The target was the protein with UniProt accession Q9FT69.

Target sequence used: LSTWVAHKDCLVLAATGSGKSLCFQIPALLTGKVVVVISPLISLMHDQCLKLSRHKVSACFLGSGQLDNCIEEKAMQGMYQIIYVCPETVVRLIKPLQKLAKTHGIALFAIDEAHCVSKWGHDFRPHYRKLSVLRENFCASNLEFLEYDVPIMALTATATVNVQEDILESLHLSKET

Starting nanobody, numbered sequentially along the chain: QLQLVETGGGLVKPGGSLRLSCVVSGFTFSSYHMAWVRQAPGKELEWVSNIYPSGGRIAYRDSVKGRFTISTDNAKNTLYLQMSSLKPEDTAVYYCARYSKDMMKTFIDYWGQGTQVTVSS

In silico complex, binder last:
Amino acid sequence: LSTWVAHKDCLVLAATGSGKSLCFQIPALLTGKVVVVISPLISLMHDQCLKLSRHKVSACFLGSGQLDNCIEEKAMQGMYQIIYVCPETVVRLIKPLQKLAKTHGIALFAIDEAHCVSKWGHDFRPHYRKLSVLRENFCASNLEFLEYDVPIMALTATATVNVQEDILESLHLSKET
Amino acid sequence: QLQLVETGGGLVKPGGSLRLSCVVSGFTFSSYHMAWVRQAPGKELEWVSNIYPSGGRIAYRDSVKGRFTISTDNAKNTLYLQMSSLKPEDTAVYYCARYSKDMMKTFIDYWGQGTQVTVSS
């Protein structure tokens, strides 16, 4: 959390079940700003929404398994504290997300399962390589209303040094903690 | 007086089949998105499948796609899950669940009591 308070990108290496999702959930609760979480599978996003519902945190997921047509519009109006999206959906939603950042604020982008960006890893997903657009479209030099770049938090449980380097390079992340 | 009542669980050998039913009362069944959610012993909740009864839109968790079929009988206010080619990892309590129309506060607003499915040799 200290890295997020300093408005810096980070890479979180934590075992599955160690509570790494709290790293992005707590900033949403503390700031009242939106956290956007990129996840590779609708099932993972749905499972996270189920958990958060039990703790009365407002969250949604956007992607092909979302059957309610109204949810995306409500999410872009700031109605949810945590928005889970698949990689291809977040790329489509860049401009609405810029508006959301202006009206309600985006505390950070969390890229879960970040090893999916790397061909060196066991679970490569080509759409993850496009997520560098987040840095490009949410930096203070391009958006006058931002005092700081929106931090990007990459999270993974499984990353060799090669995969870690590929994550940082492909997502255009700073190497500060 | 909202009720979601699951039935159809039981013990079955790997490769077997079961059909779960969820009879609902106290609301207009066809106007809500519905789901099957399961929880294995010592594990967290897992979404299995969802359906919008009026629109026929359906989604499945990848690990059950091709093996499980979600369906409804709107006249009987009943949600079904046909499970086939069952595996030991499908062992869980299976819950019928209703999505809230006001997802700002609650993702799932009503749950059934659950029905146990055990897949064991």
């Amino acid at each position: 959390l200290s890295t997020w308070v300093a408005h810096k990108d980070c890479l979180v290496l934590a075992a599955t079940g160690s509570g790494k999702s709290l790293c992005f959930q707590i900033p949403a609760l503390l700031t009242g700003k939106v956290v956007v979480v990129i996840s590779p599978l609708i099932s993972l996003m749905h499972d996270q929404c189920l958990k958060l519902s039990r703790h009365k945190v407002s969250a949604c997921f956007l992607g092909s398994g979302q059957l309610d047509n109204c949810i995306e519009e409500k999410a872009m109006q700031g109605m949810y504290q945590i928005i889970y999206v698949c990689p291809e959906t977040v790329v489509r939603l860049i401009k609405p997300l810029q508006k959301l950042a202006k009206t309600h604020g985006i505390a950070l982008f969390a890229i879960d399962e970040a090893h999916c960006v790397s061909k060196w890893g066991h679970d490569f997903r080509p759409h993850y390589r496009k997520l560098s657009v987040l840095r490009e479209n949410f930096c203070a030099s391009n958006l006058e209303f931002l005092e700081y770049d929106v931090p990007i938090m990459a999270l993974t449980a499984t990353a060799t040094v090669n995969v870690q380097e590929d994550i940082l390079e492909s997502l255009h992340l700073s190497k500060e903690t | 007086q909202l009720q979601l009542v699951e039935t159809g669980g039981g013990l079955v050998k790997p490769g077997g089949s079961l059909r779960l039913s969820c009879v609902v009362s106290g609301f207009t069944f066809s106007s809500y998105h519905m789901a099957w959610v399961r929880q294995a012993p010592g594990k967290e909740l897992e979404w299995v499948s969802n359906i919008y009864p009026s629109g026929g839109r359906i989604a499945y968790r990848d690990s059950v796609k091709g093996r499980f079929t979600i369906s409804t009988d709107n006249a009987k206010n009943t949600l079904y899950l046909q499970m086939s080619s069952l595996k030991p990892e499908d062992t869980a309590v299976y819950y019928c669940a209703r999505y809230s129309k006001d997802m700002m506060k609650t993702f799932i607003d009503y749950w059934g009591q659950g029905t146990q499915v055990t897949v064991s040799s």

All structures and effects described here were computed rather than measured, with each effect judged by comparing the predicted interfaces of two designs.

The first candidate changed two residues in the nanobody's CDR3, methionine 103 to phenylalanine and isoleucine 108 to tryptophan, and it scored far below the starting design. Originally, Met103 had rested against the target's Ile71 and Tyr80, while Ile108 touched target Leu50 and made a backbone hydrogen bond to target Ser53. The mutant could not be placed reliably on the target, so its contacts offered no explanation, and neither mutation could be blamed alone. The starting design remained the running best.

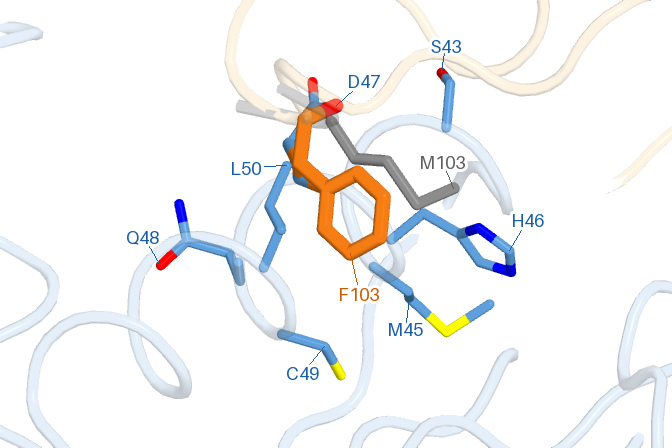
Methionine 103 (gray) to phenylalanine (orange), with the old binder laid onto the new pose and target residues including Ser43, His46, Asp47 and Leu50 in blue. Here and below, any dashes link polar atoms that lie close in one sampled model; only those that persist from model to model count as bonds in the text.

Tyrosine 52 to asparagine in CDR2 was paired with isoleucine 108 to phenylalanine in CDR3, and predicted binding improved. Binder residue 52 only grazed target Leu67 in either form. Phe108 lacked the isoleucine's backbone hydrogen bond to target Ser53, but lay against both His46 and Leu50 on the same target helix. Nearby, the binder's Leu45 replaced its Val37 as a contact for that leucine. Broader coverage of the helix by an aromatic ring was a plausible reason for the gain, although the mutations were not tested separately. Both were carried forward in the new running best.

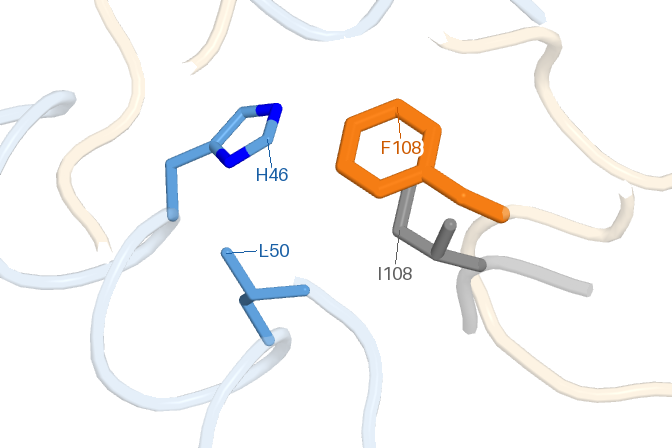
Isoleucine 108 to phenylalanine, shown with target His46 and Leu50.

Changing phenylalanine 107 to leucine in CDR3 left predicted binding essentially unchanged. The ring had sat among the target's His46, Cys49, Leu50 and Phe61, a largely nonpolar patch between helix and strand. Leucine retained only the Leu50 packing and the backbone hydrogen bond to target Ser53. However, binder Met103 regained contact with target Ile71 and binder Thr106 formed a hydrogen bond to target Ser53, which may have offset the loss. The running best kept Phe107.

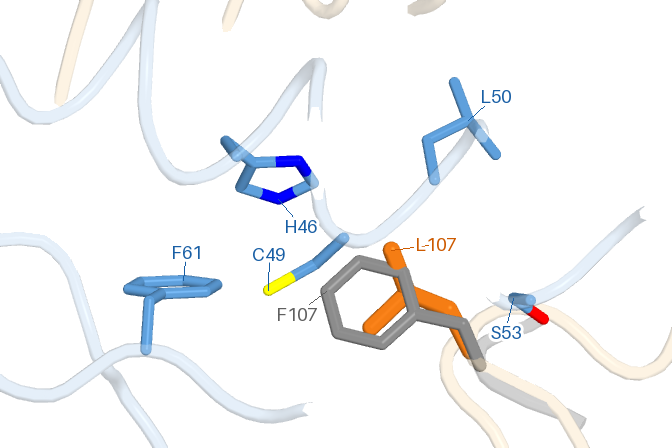
Phenylalanine 107 to leucine, with target His46, Cys49, Leu50, Ser53 and Phe61.

In CDR1, histidine 33 to leucine scored about level with the running best. Both side chains touched Leu67 and Asp68 in a target loop, but leucine could not make histidine's hydrogen bond to the Leu67 backbone. Elsewhere, binder Ala59 came into contact with target Gly65, and binder Phe107 lost its backbone bond to target Ser53. The even result suggested that the histidine's hydrogen bond was dispensable. The mutation was not kept.

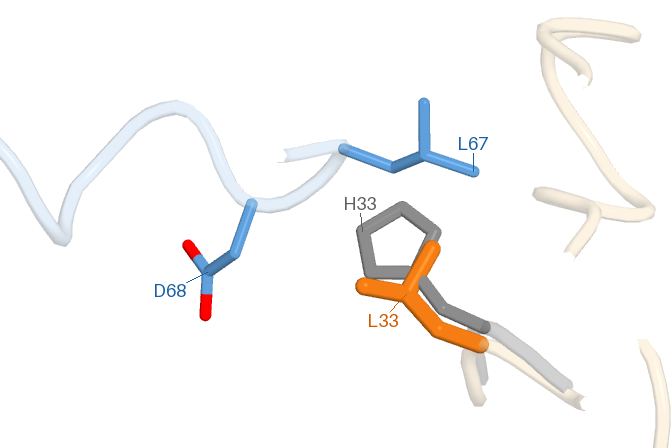
Histidine 33 to leucine beside target Leu67 and Asp68.

With phenylalanine 107 to tryptophan, the next candidate came out behind in the prediction. The larger ring reached the target's His46, Cys49, Ser53 and Phe61, but gave up the contact with Leu50 and the backbone hydrogen bond to Ser53. The nanobody framework also lost contacts, as its Leu45 left target Arg54 and its Trp111 left target Leu50. The indole may have been too bulky to fit without disturbing the neighbouring packing, and the running best stayed as it was.

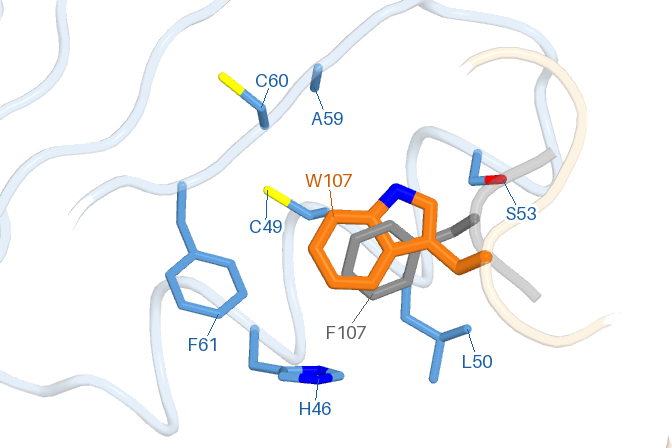
Phenylalanine 107 to tryptophan among target residues including His46, Cys49, Leu50, Ser53 and Phe61.

The predicted effect of phenylalanine 107 to methionine was positive. Met107 nestled against the target's His46, Cys49 and Leu50 and preserved the backbone hydrogen bond to Ser53. It no longer reached target Phe61, and binder His33 lost its bond to the backbone of target Leu67, so the contacts alone did not explain the gain. One possibility was that a flexible, unbranched hydrophobic chain fitted the helix surface more comfortably than a rigid ring. This candidate became the running best.

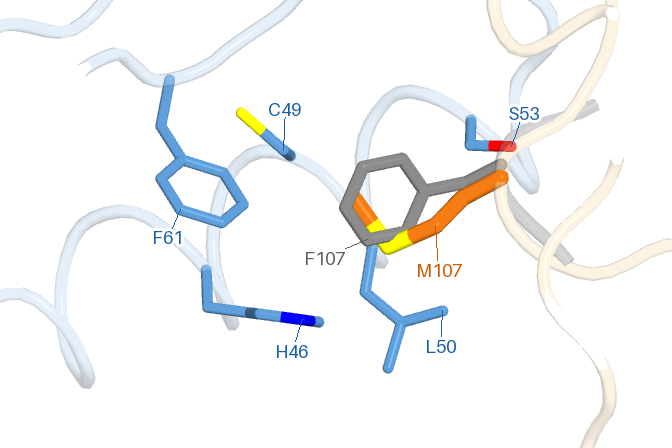
Phenylalanine 107 to methionine, drawn with target His46, Cys49, Leu50, Ser53 and Phe61.

Methionine 107 to asparagine was predicted to diminish binding sharply. Asparagine only brushed the target's His46, Cys49, Leu50 and Ser53, all of which methionine had engaged, and the binder's Leu45, Tyr99 and Met104 each lost some packing as well. New polar contacts, including a salt bridge from binder Glu44 to target Lys51, did not make up the difference. A short polar amide seemed poorly suited to covering this patch, so Met107 stayed.

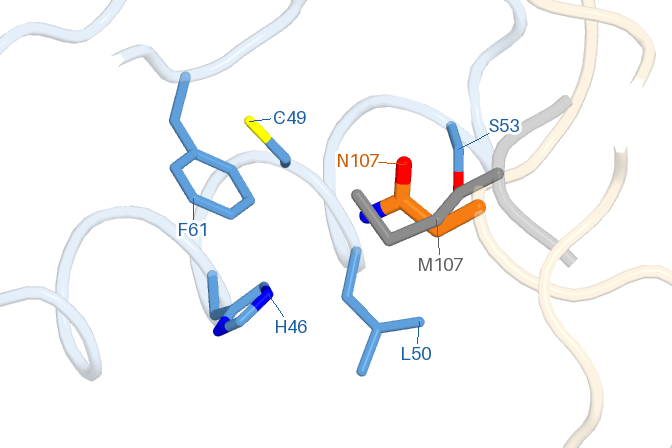
Methionine 107 to asparagine, with the target's His46, Cys49, Leu50, Ser53 and Phe61.

A candidate carrying asparagine 50 to glutamine in CDR2 scored far below the running best. The binder's Asn50 had hydrogen-bonded to the backbone of target Gly65 while leaning on target Leu67. With glutamine, the prediction gave no dependable arrangement of the complex, so there were no new contacts to compare. Because glutamine carries the same amide one methylene farther out, the result suggested that reach mattered at this target loop. Asn50 was retained.

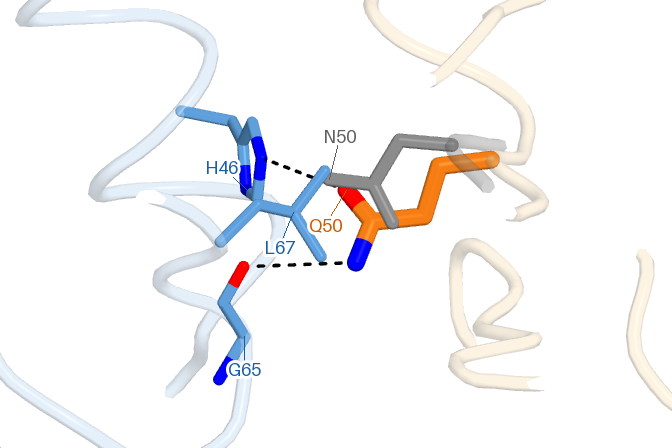
Asparagine 50 to glutamine, shown with target His46, Gly65 and Leu67.

Combining arginine 57 to tryptophan in CDR2 with methionine 107 to histidine in CDR3 greatly reduced predicted binding. Binder Arg57 had lain along target Leu67 and hydrogen-bonded to target Asn69, while Met107 had covered the target helix around Cys49. Both mutations put a rigid ring in place of a flexible chain, but the modelled complex was too uncertain to show which was responsible, or whether both were. Neither was carried forward.

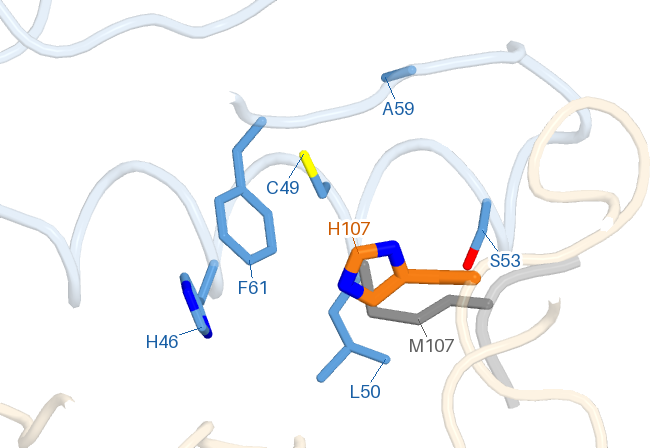
Methionine 107 to histidine, with target His46, Cys49, Leu50, Ser53, Ala59 and Phe61.

For methionine 107 to serine, the predicted effect was strongly negative. Serine gave up the packing against the target's His46, Cys49 and Leu50 and made only a glancing contact with Ser53. Binder Phe108 also lost target His46, and binder Met104 lost target Tyr80, although the binder's Trp47 and Met103 picked up contacts. As with asparagine, a small polar side chain probably left the nonpolar patch underfilled. The running best was unchanged.

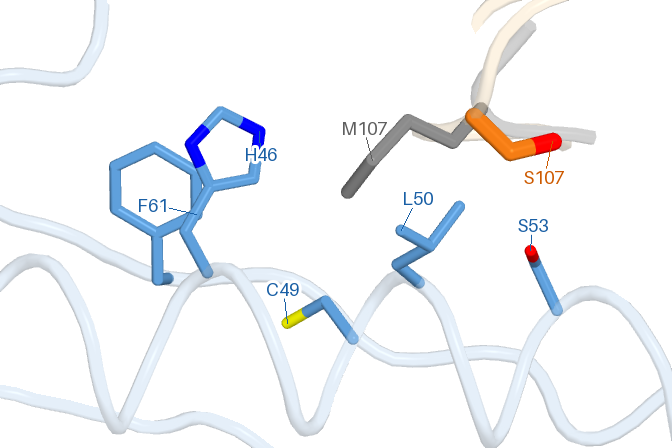
Methionine 107 to serine, alongside target His46, Cys49, Leu50, Ser53 and Phe61.

Methionine 107 to glutamate came out far behind in the prediction and was not kept. No trustworthy binding mode emerged, so the fate of methionine's helix contacts could not be traced. Glutamate is similar in length to methionine, which pointed toward chemistry as the cause: burying a carboxylate beside the target's Cys49 and Leu50 would be expected to carry a large desolvation cost.

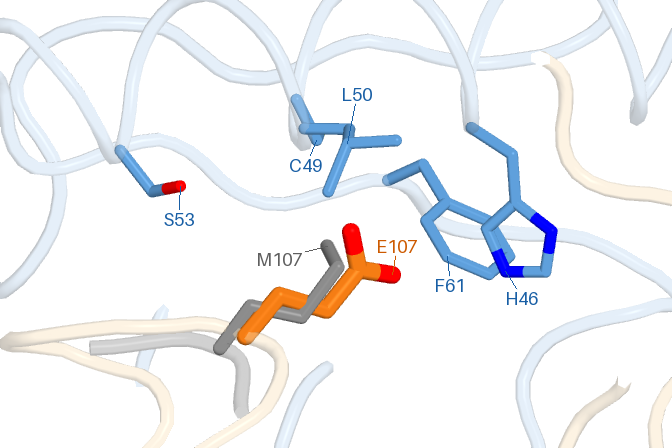
Methionine 107 to glutamate, shown with target His46, Cys49, Leu50, Ser53 and Phe61.

Together, histidine 33 to asparagine in CDR1 and methionine 103 to tryptophan in CDR3 were predicted to boost binding. Asn33 kept the contact with target Leu67 but let go of Asp68. Whereas Met103 had only skimmed the target's Asp68, Ile71 and Tyr80, Trp103 spread across its Cys60, Phe61, Gln66, Ile71 and Tyr80. Binder Met107 also gained contact with target Phe61. The broad indole filling an underused surface looked the likelier source of the gain, though no candidate isolated it. Both mutations entered the running best.

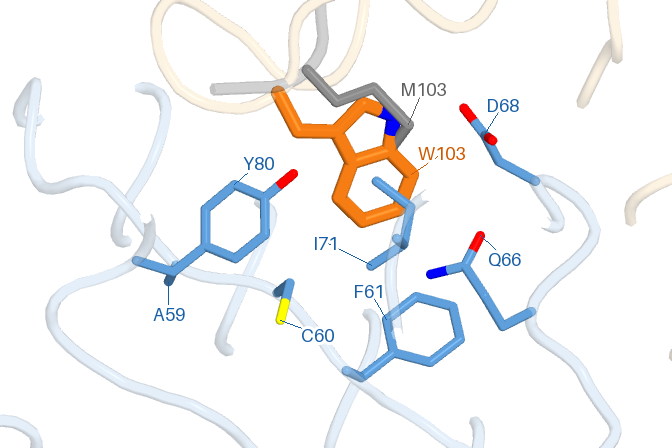
Methionine 103 to tryptophan, with target residues including Cys60, Phe61, Gln66, Ile71 and Tyr80.

Phenylalanine 108 to tyrosine made no appreciable difference to predicted binding. The ring still covered the target's His46 and Leu50, and tyrosine added a hydrogen bond to that histidine. Binder Arg57 also gained a bond to the backbone of target Leu67, but binder Trp47 lost target Ile42, and binder Glu46 came close to the like-charged target Asp47. These gains and costs may have cancelled out. The running best retained Phe108.

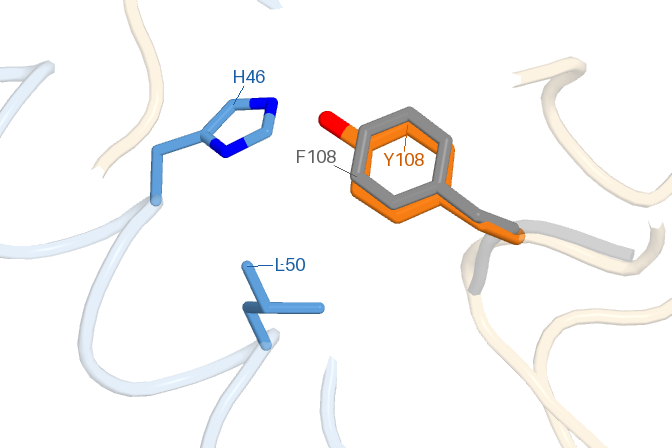
Phenylalanine 108 to tyrosine beside target His46 and Leu50.

The candidate with asparagine 33 to phenylalanine and methionine 107 to valine scored below the running best. Phe33 touched target Asp68 in addition to Leu67. Val107 held on to target Cys49 alone, losing the target's His46, Leu50 and Phe61 and the backbone bond to Ser53. Hydrogen bonds from binder Thr106 to target Ser53 and from binder Arg57 to target Asn69 also disappeared, though other polar contacts formed. Valine's short, branched side chain was a reasonable suspect, but a contribution from Phe33 could not be excluded. Neither mutation was kept.

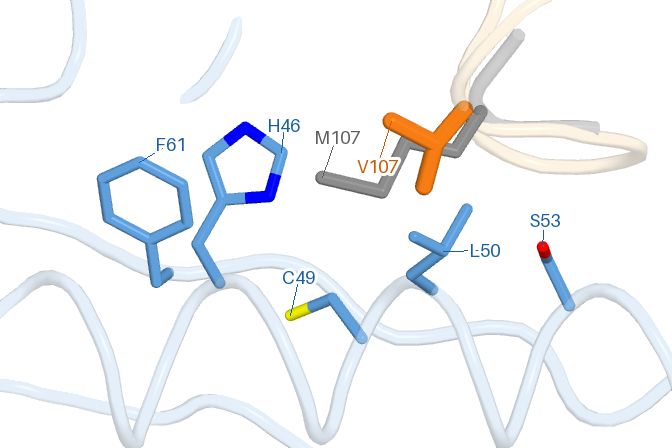
Methionine 107 to valine, drawn with target His46, Cys49, Leu50, Ser53 and Phe61.

The best design overall carried histidine 33 to asparagine, tyrosine 52 to asparagine, methionine 103 to tryptophan, phenylalanine 107 to methionine and isoleucine 108 to phenylalanine. It scored far above the starting nanobody, and its interface was predicted with confidence.

Final sequence: QLQLVETGGGLVKPGGSLRLSCVVSGFTFSSYNMAWVRQAPGKELEWVSNINPSGGRIAYRDSVKGRFTISTDNAKNTLYLQMSSLKPEDTAVYYCARYSKDWMKTMFDYWGQGTQVTVSS

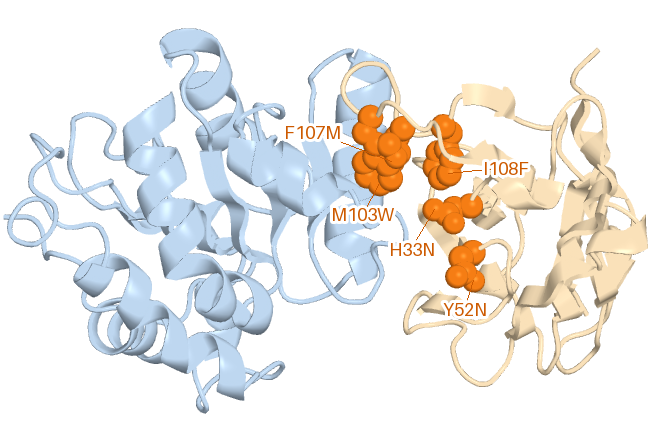
The whole final complex, with the target in pale blue, the binder in pale orange and the side chains that differ from the start as orange spheres.

Overall, the predictions favored a binder that covered the target helix from His46 to Ser53 with hydrophobic side chains of the right size. The evidence was clearest at binder position 107, where methionine did best, phenylalanine and leucine followed, and tryptophan trailed them. The best design also placed phenylalanine at 108, where tyrosine did about as well, and tryptophan at 103, facing the target's Phe61, Ile71 and Tyr80. Each of those arrived with a second mutation, so their individual benefits remained inferences. Aromatic bulk was no guarantee, since the binder with Phe103 and Trp108 fared very poorly.

Around this core, the binder's Leu45, Trp47, Tyr99 and Trp111 lined the modelled target helix, and its Arg61 formed a salt bridge with target Asp47, though none of these was varied. At the target loop from Gly65 to Asn69, the predictions favored the short amide of binder Asn50, with Arg57 supplying further hydrogen bonds, while binder position 33 appeared tolerant. The clearest things to avoid were lengthening binder residue 50 to glutamine and placing a small polar, negatively charged or oversized side chain at 107.